# Antibody mutations at the surface of a bacterial DUF2853 protein

The surface covered by this antibody Fv belongs to a bacterial DUF2853 family protein. It combines loops rich in charged and polar side chains with helical stretches that expose alanines and a methionine.

Target sequence: MSKFDEKLATYEAALKKIDSKADMDLLRKVTKGLGPSIYNNDSNKVACSQKSEMERLVKNFCVKKLGVDQAAGEKAAAEVCAQYTERSKHRPVFYYLVVKNLGKESVYA

Starting antibody: VH: QITLKESGPTLVKPTQTLTLTCTFSGFSLSSIFEAVSWIRQPPGKALEWLASIWMLDNNNYNPSLKSRLTVTKDTSKNQVVLTMTNMDPVDTATYYCAREYDSRADYWGQGTLVTVSS VL: DIQMTQSPSSLSTSVGDRVTITCRASQDVRNILAWYQQKPGKAPKLLIYDATSLQSGVASRFSGSGSGTDFTFTISSLQPEDVATYFCQQSFDQPETFGQGTKLEIK

Antibody residues carry the prefix H: (heavy chain) or L: (light chain), and target residues have no prefix. Numbering is sequential along each chain, without an antibody numbering scheme. All structures and effects on binding described here come from computation, and none from measurement. Each design is compared with the parent sequence, meaning the best one up to that point.

## 1. H:p.Asp102Arg

What follows from reversing the charge of this CDR-H3 aspartate?

Prediction: The design scores far below the parent sequence. H:Asp102 lies against Lys51 and hydrogen-bonds to its backbone, whereas the arginine variant cannot be placed reliably on the target. A long, positive side chain probably suits neither that backbone bond nor the nearby lysine.

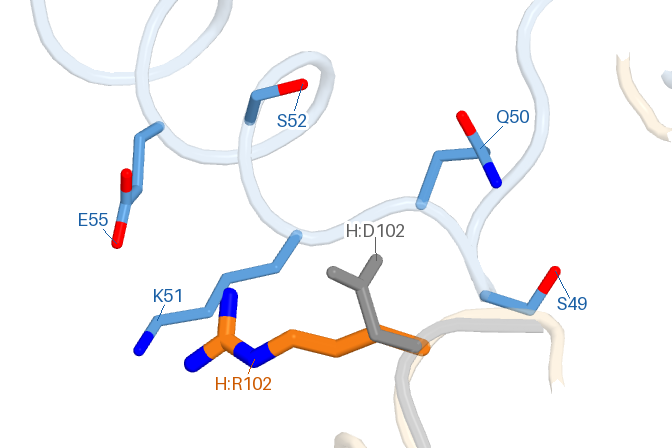
H:p.Asp102Arg is overlaid on the parent pose, with the old side chain gray, the new one orange, and target Ser49, Gln50, Lys51, Ser52 and Glu55 blue. These views use one predicted model apiece and draw its polar contacts as dashes; the text counts only contacts that most of the models share.

## 2. H:p.Asn60Ser

Can a smaller polar residue stand in for this CDR-H2 asparagine?

Prediction: Serine brings a large predicted loss. H:Asn60 hydrogen-bonds to the backbone of Thr85, in a target loop. The mutant has no dependable modelled pose, perhaps because serine is too short to reach that backbone.

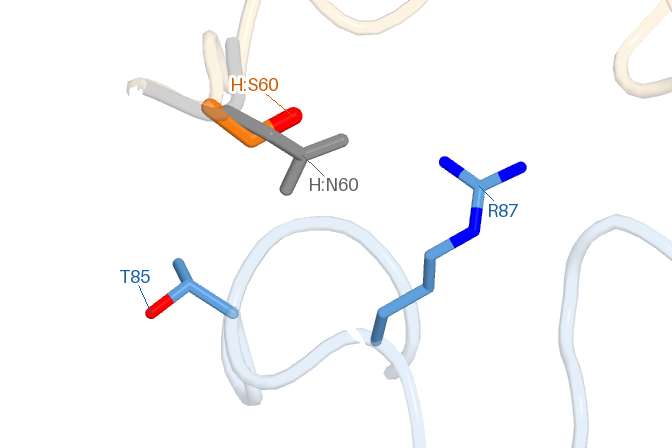
H:p.Asn60Ser is superimposed on the parent pose beside target Thr85 and Arg87.

## 3. L:p.Gln94Asp

How does a short acid compare with glutamine in CDR-L3?

Prediction: The modelled interface improves, and this design becomes the parent sequence. Glutamine only grazes Thr85, Glu86 and Arg87, while aspartate rests against Arg87 and forms a salt bridge with it. That charge pairing likely explains the gain. Elsewhere, H:Phe33 gains contact with Ser49, while H:Asp102 loses its packing against Lys51 and H:Ser103 its bond to the Ser49 backbone.

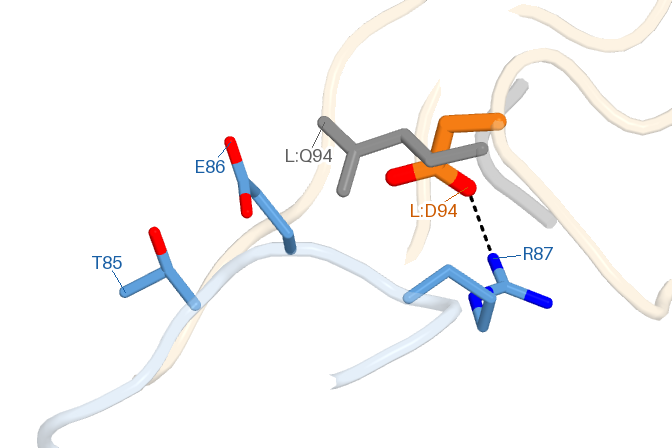
L:p.Gln94Asp is shown with target Thr85, Glu86 and Arg87.

## 4. H:p.Asn60Tyr

What does an aromatic ring do in place of H:Asn60?

Prediction: It scores below the parent sequence. Tyrosine leans on Thr85 and hydrogen-bonds to Lys89, but gives up the bond to the Thr85 backbone. Together with the serine result, this suggests that asparagine's length and backbone bond are hard to replace.

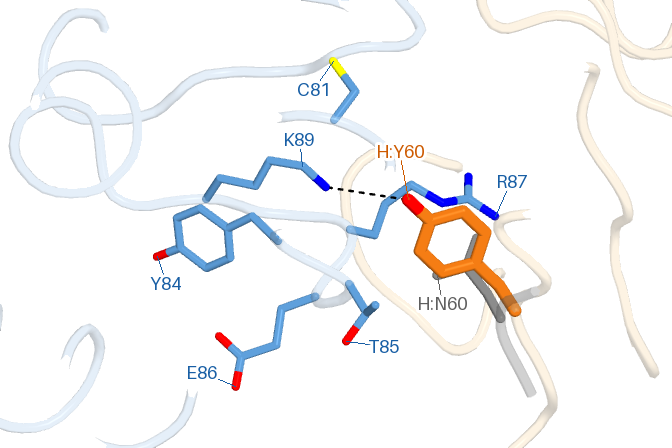
H:p.Asn60Tyr appears among target Cys81, Tyr84, Thr85, Glu86, Arg87 and Lys89.

## 5. L:p.Asp94Glu

Does lengthening this CDR-L3 acid by one methylene matter?

Prediction: The modelled interface deteriorates sharply. Glutamate loses aspartate's packing and salt bridge with Arg87 and merely brushes that loop. A salt bridge gained between H:Glu100 and Arg87 does not compensate. Since the charge is unchanged, the placement of the carboxylate seems to be what counts.

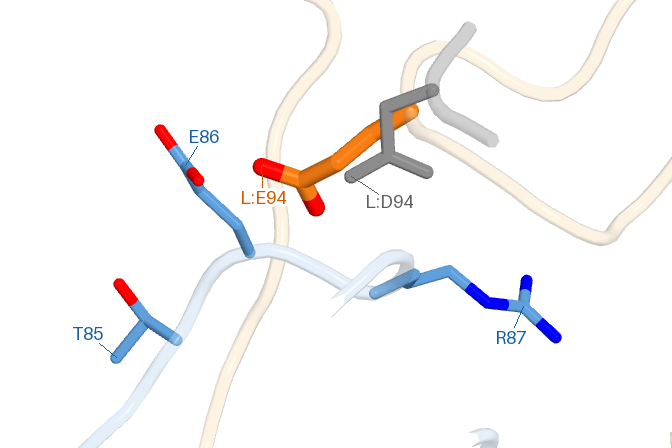
L:p.Asp94Glu is drawn beside target Thr85, Glu86 and Arg87.

## 6. H:p.Ser52Asp

What happens when this CDR-H2 serine becomes an acid?

Prediction: The result is a large predicted loss. H:Ser52 sits at the edge of contact with Arg87, and with aspartate the complex has no well-defined arrangement. Despite the arginine's opposite charge, the site may be too cramped for a carboxylate, or already too acidic.

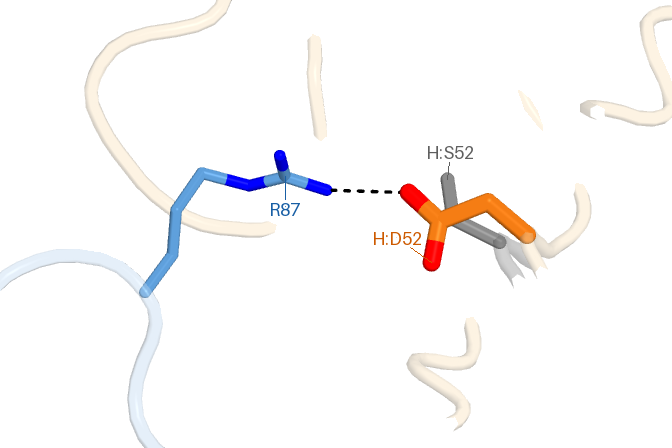
H:p.Ser52Asp is shown near target Arg87.

## 7. L:p.Asp50Leu

How does leucine fare in place of this CDR-L2 aspartate?

Prediction: The design scores below the parent sequence. L:Asp50 hydrogen-bonds to Gln50, which leucine hardly contacts. Leucine has a similar branched shape but no polar side-chain atoms, so the missing bond is the likely cost.

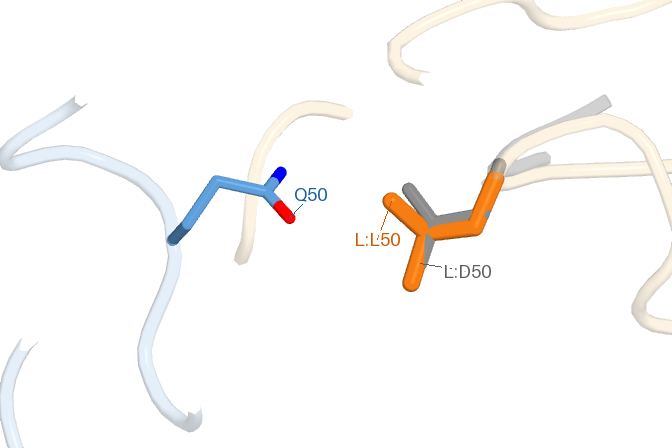
L:p.Asp50Leu appears with target Gln50.

## 8. L:p.Arg30Gln

What is the effect of a neutral amide at this CDR-L1 position?

Prediction: The modelled interface deteriorates greatly. L:Arg30 hydrogen-bonds to the Lys45 backbone and forms a salt bridge with Glu53, linking a target loop and helix. The mutant's placement is uncertain, and the shorter, uncharged glutamine presumably cannot do both jobs.

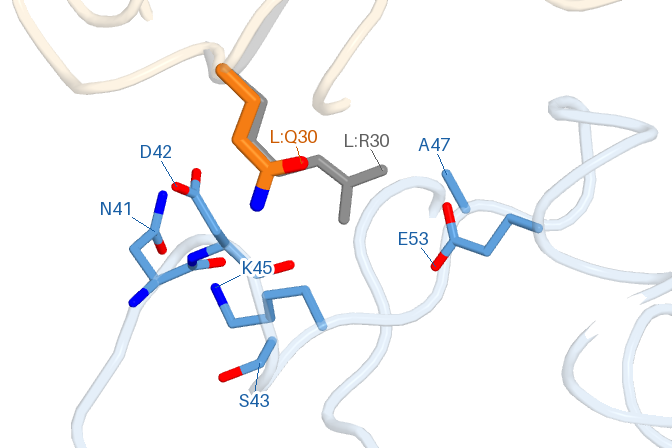
L:p.Arg30Gln is overlaid on the parent pose with target Asn41, Asp42, Ser43, Lys45, Ala47 and Glu53.

## 9. H:p.Ser52Lys

How does a positive charge fare in place of H:Ser52?

Prediction: Lysine scores far below the parent sequence. Serine's marginal contact with Arg87 gives way to a complex with no trustworthy pose. Repulsion from the arginine may contribute, but losses with both charges point toward a shortage of room.

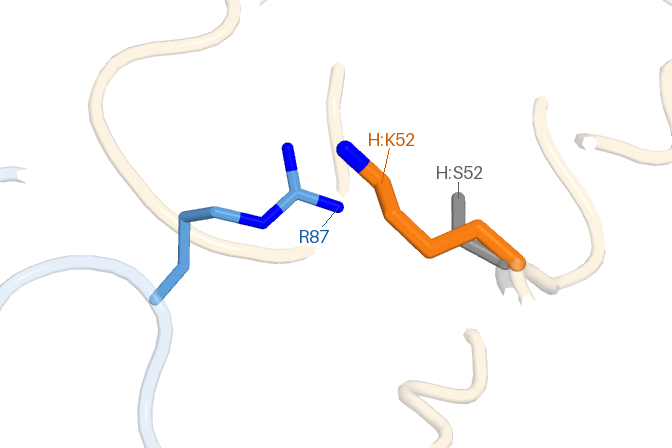
H:p.Ser52Lys is superimposed on the parent pose near target Arg87.

## 10. H:p.Asp102His

Can histidine take over from H:Asp102?

Prediction: The mutation gives a large predicted loss. Aspartate still hydrogen-bonds to the Lys51 backbone in the parent sequence, while the histidine variant settles into no convincing position. As with arginine, a bulkier residue without negative charge appears ill suited to this helical site.

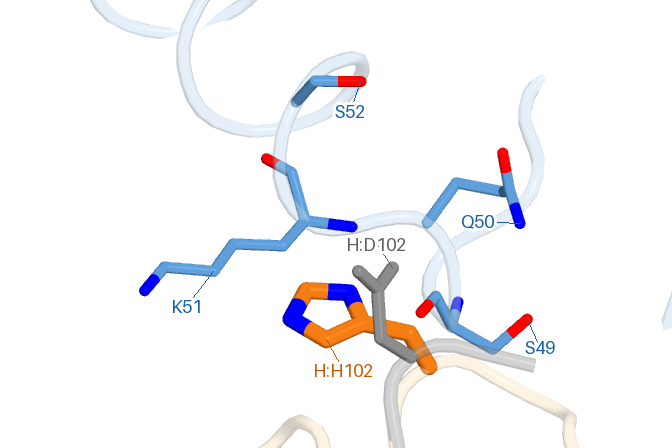
H:p.Asp102His is overlaid on the parent pose with target Ser49, Gln50, Lys51 and Ser52.

## 11. L:p.Ile32Phe

What does a larger hydrophobic residue do in CDR-L1?

Prediction: The design scores far below the parent sequence. L:Ile32 sits against Gln50, and phenylalanine leaves the docking unresolved. Its rigid ring may crowd a glutamine already surrounded by H:Phe33, H:Ser103 and L:Asp50.

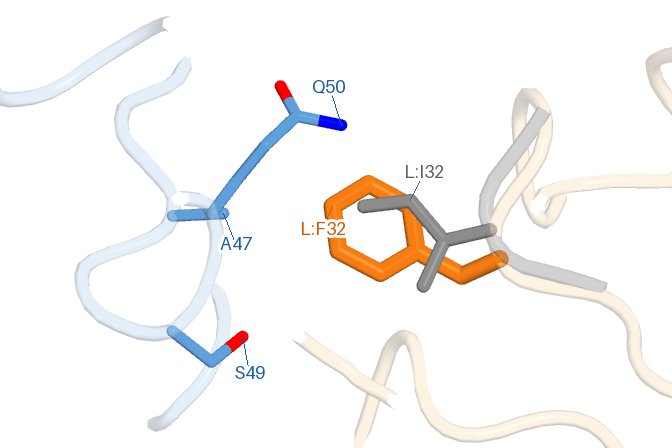
L:p.Ile32Phe is shown with target Ala47, Ser49 and Gln50.

## 12. L:p.Glu96Leu

What follows from exchanging this CDR-L3 acid for leucine?

Prediction: There is a predicted gain, and the mutation is carried forward. Glutamate both lies against Arg87 and forms a salt bridge with it; leucine keeps only the packing. Arg87, however, gains a hydrogen bond from H:Ser52 and a salt bridge with H:Glu100, a pairing that comes and goes across these models. With L:Asp94 present, the arginine may have a surplus of nearby acids, so removing one could let its other partners engage.

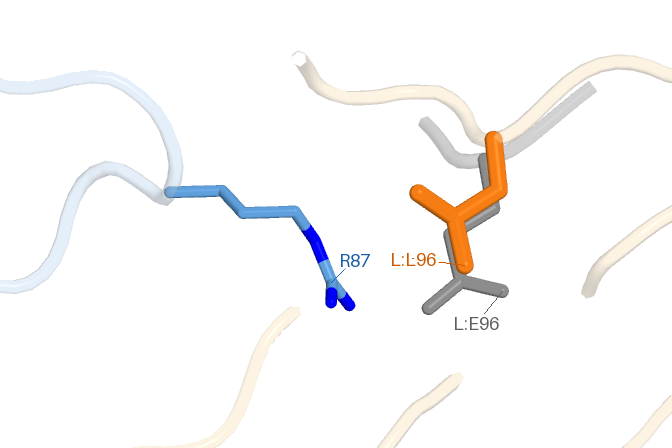
L:p.Glu96Leu is drawn beside target Arg87.

## 13. H:p.Leu56Ile

Are leucine and isoleucine interchangeable at this CDR-H2 position?

Prediction: The modelled interface deteriorates severely. Both isomers contact the helical Ala82, but H:Asn58 loses its packing there and H:Phe33 loses Ser49. Meanwhile, H:Asp102 regains packing against Lys51 and H:Ser103 its bond to the Ser49 backbone. Branching nearer the main chain may shift the loop, though these mixed changes do not explain so large a loss.

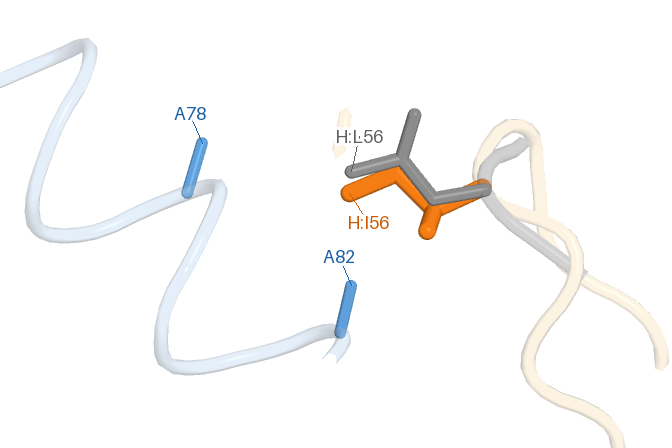
H:p.Leu56Ile appears with target Ala78 and Ala82.

## 14. H:p.Ser103Leu

How does a nonpolar side chain compare with this CDR-H3 serine?

Prediction: Leucine scores far below the parent sequence. H:Ser103 hydrogen-bonds to Ser49 and Gln50, and leucine touches the same residues without bonding to them. It probably covers polar groups while depriving them of a partner.

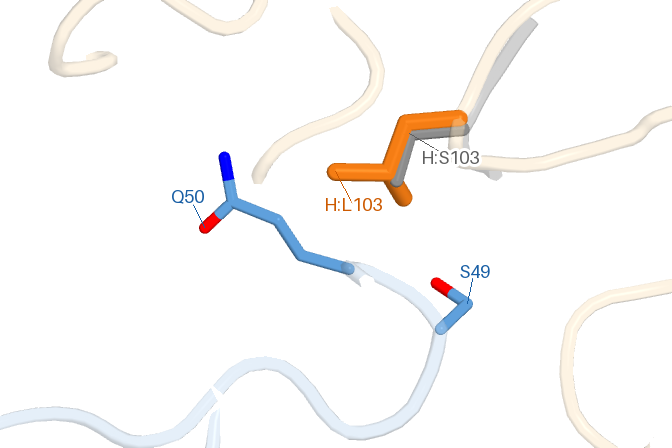
H:p.Ser103Leu is shown with target Ser49 and Gln50.

## 15. H:p.Asn59Lys

What does lysine do in place of this CDR-H2 asparagine?

Prediction: The design scores above the parent sequence and replaces it. Asparagine has no consistent contact with the target, and lysine only skims Thr85. Elsewhere, H:Ser103 recovers its hydrogen bond to the Ser49 backbone. The benefit may be indirect, as lysine's own contacts do not account for it.

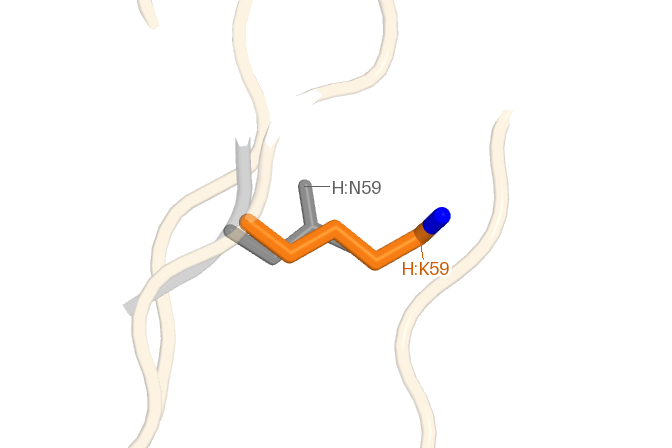
H:p.Asn59Lys is shown with no target residue near enough to draw.

## 16. H:p.Trp54Gln

Can glutamine substitute for this CDR-H2 tryptophan?

Prediction: A large predicted loss follows. H:Trp54 rests against Ser49, whereas glutamine makes no lasting target contact. Arg87 also loses its links to H:Ser52 and H:Glu100, and H:Ser103 its bond to the Ser49 backbone. The broad ring plausibly braces these neighbouring interactions.

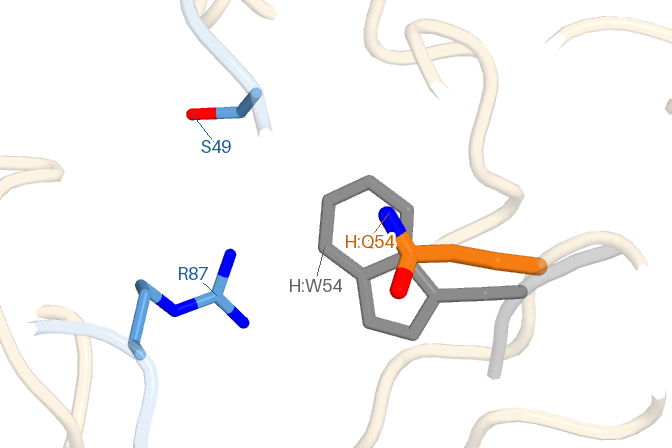
H:p.Trp54Gln is drawn with target Ser49 and Arg87.

## What the target asks of a binder

Design 15 is the best overall. It combines L:p.Gln94Asp + L:p.Glu96Leu + H:p.Asn59Lys, scores far above the starting antibody, and has a confidently predicted interface.

Final antibody: VH: QITLKESGPTLVKPTQTLTLTCTFSGFSLSSIFEAVSWIRQPPGKALEWLASIWMLDNKNYNPSLKSRLTVTKDTSKNQVVLTMTNMDPVDTATYYCAREYDSRADYWGQGTLVTVSS VL: DIQMTQSPSSLSTSVGDRVTITCRASQDVRNILAWYQQKPGKAPKLLIYDATSLQSGVASRFSGSGSGTDFTFTISSLQPEDVATYFCQQSFDDPLTFGQGTKLEIK

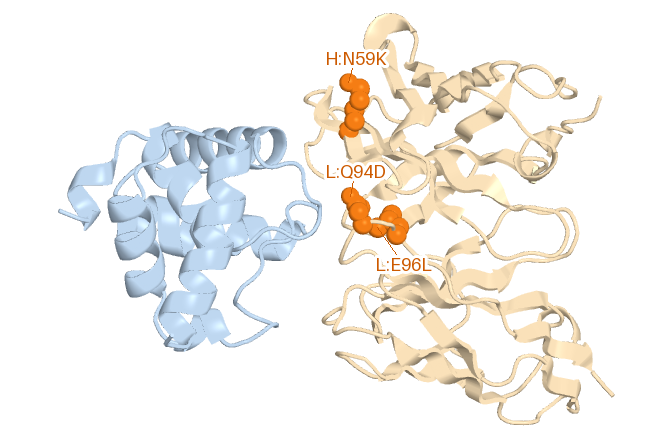
The whole final complex shows the target in pale blue, the antibody in pale orange, and side chains that differ from the start as orange spheres.

Around Arg87, the predictions favor a mixed environment: a short acid at L:94, a salt bridge from H:Glu100, a small hydroxyl side chain at H:52 and nonpolar packing at L:96. Nearby, they favor asparagine at H:60 for the Thr85 backbone and, for less clear reasons, lysine at H:59.

Along Ser49, Gln50 and Lys51, they favor compact hydrogen-bonding residues (H:Ser103, H:Asp102 and L:Asp50), flanked by the aromatic H:Trp54 and the aliphatic L:Ile32. A long, positive side chain at L:30 reaches Glu53, and leucine at H:56 covers Ala78 and Ala82. H:Phe33 and L:Phe92 supply further packing, although neither is varied here.

The predictions disfavor adding bulk at the small polar positions or at L:32, trading hydrogen bonds to Ser49 and Gln50 for hydrophobic contact, and removing the charge of L:Arg30 or the ring of H:Trp54. Even conservative exchanges call for care: glutamate at L:94 and isoleucine at H:56 preserve the chemistry but alter the shape, and both bring large predicted losses.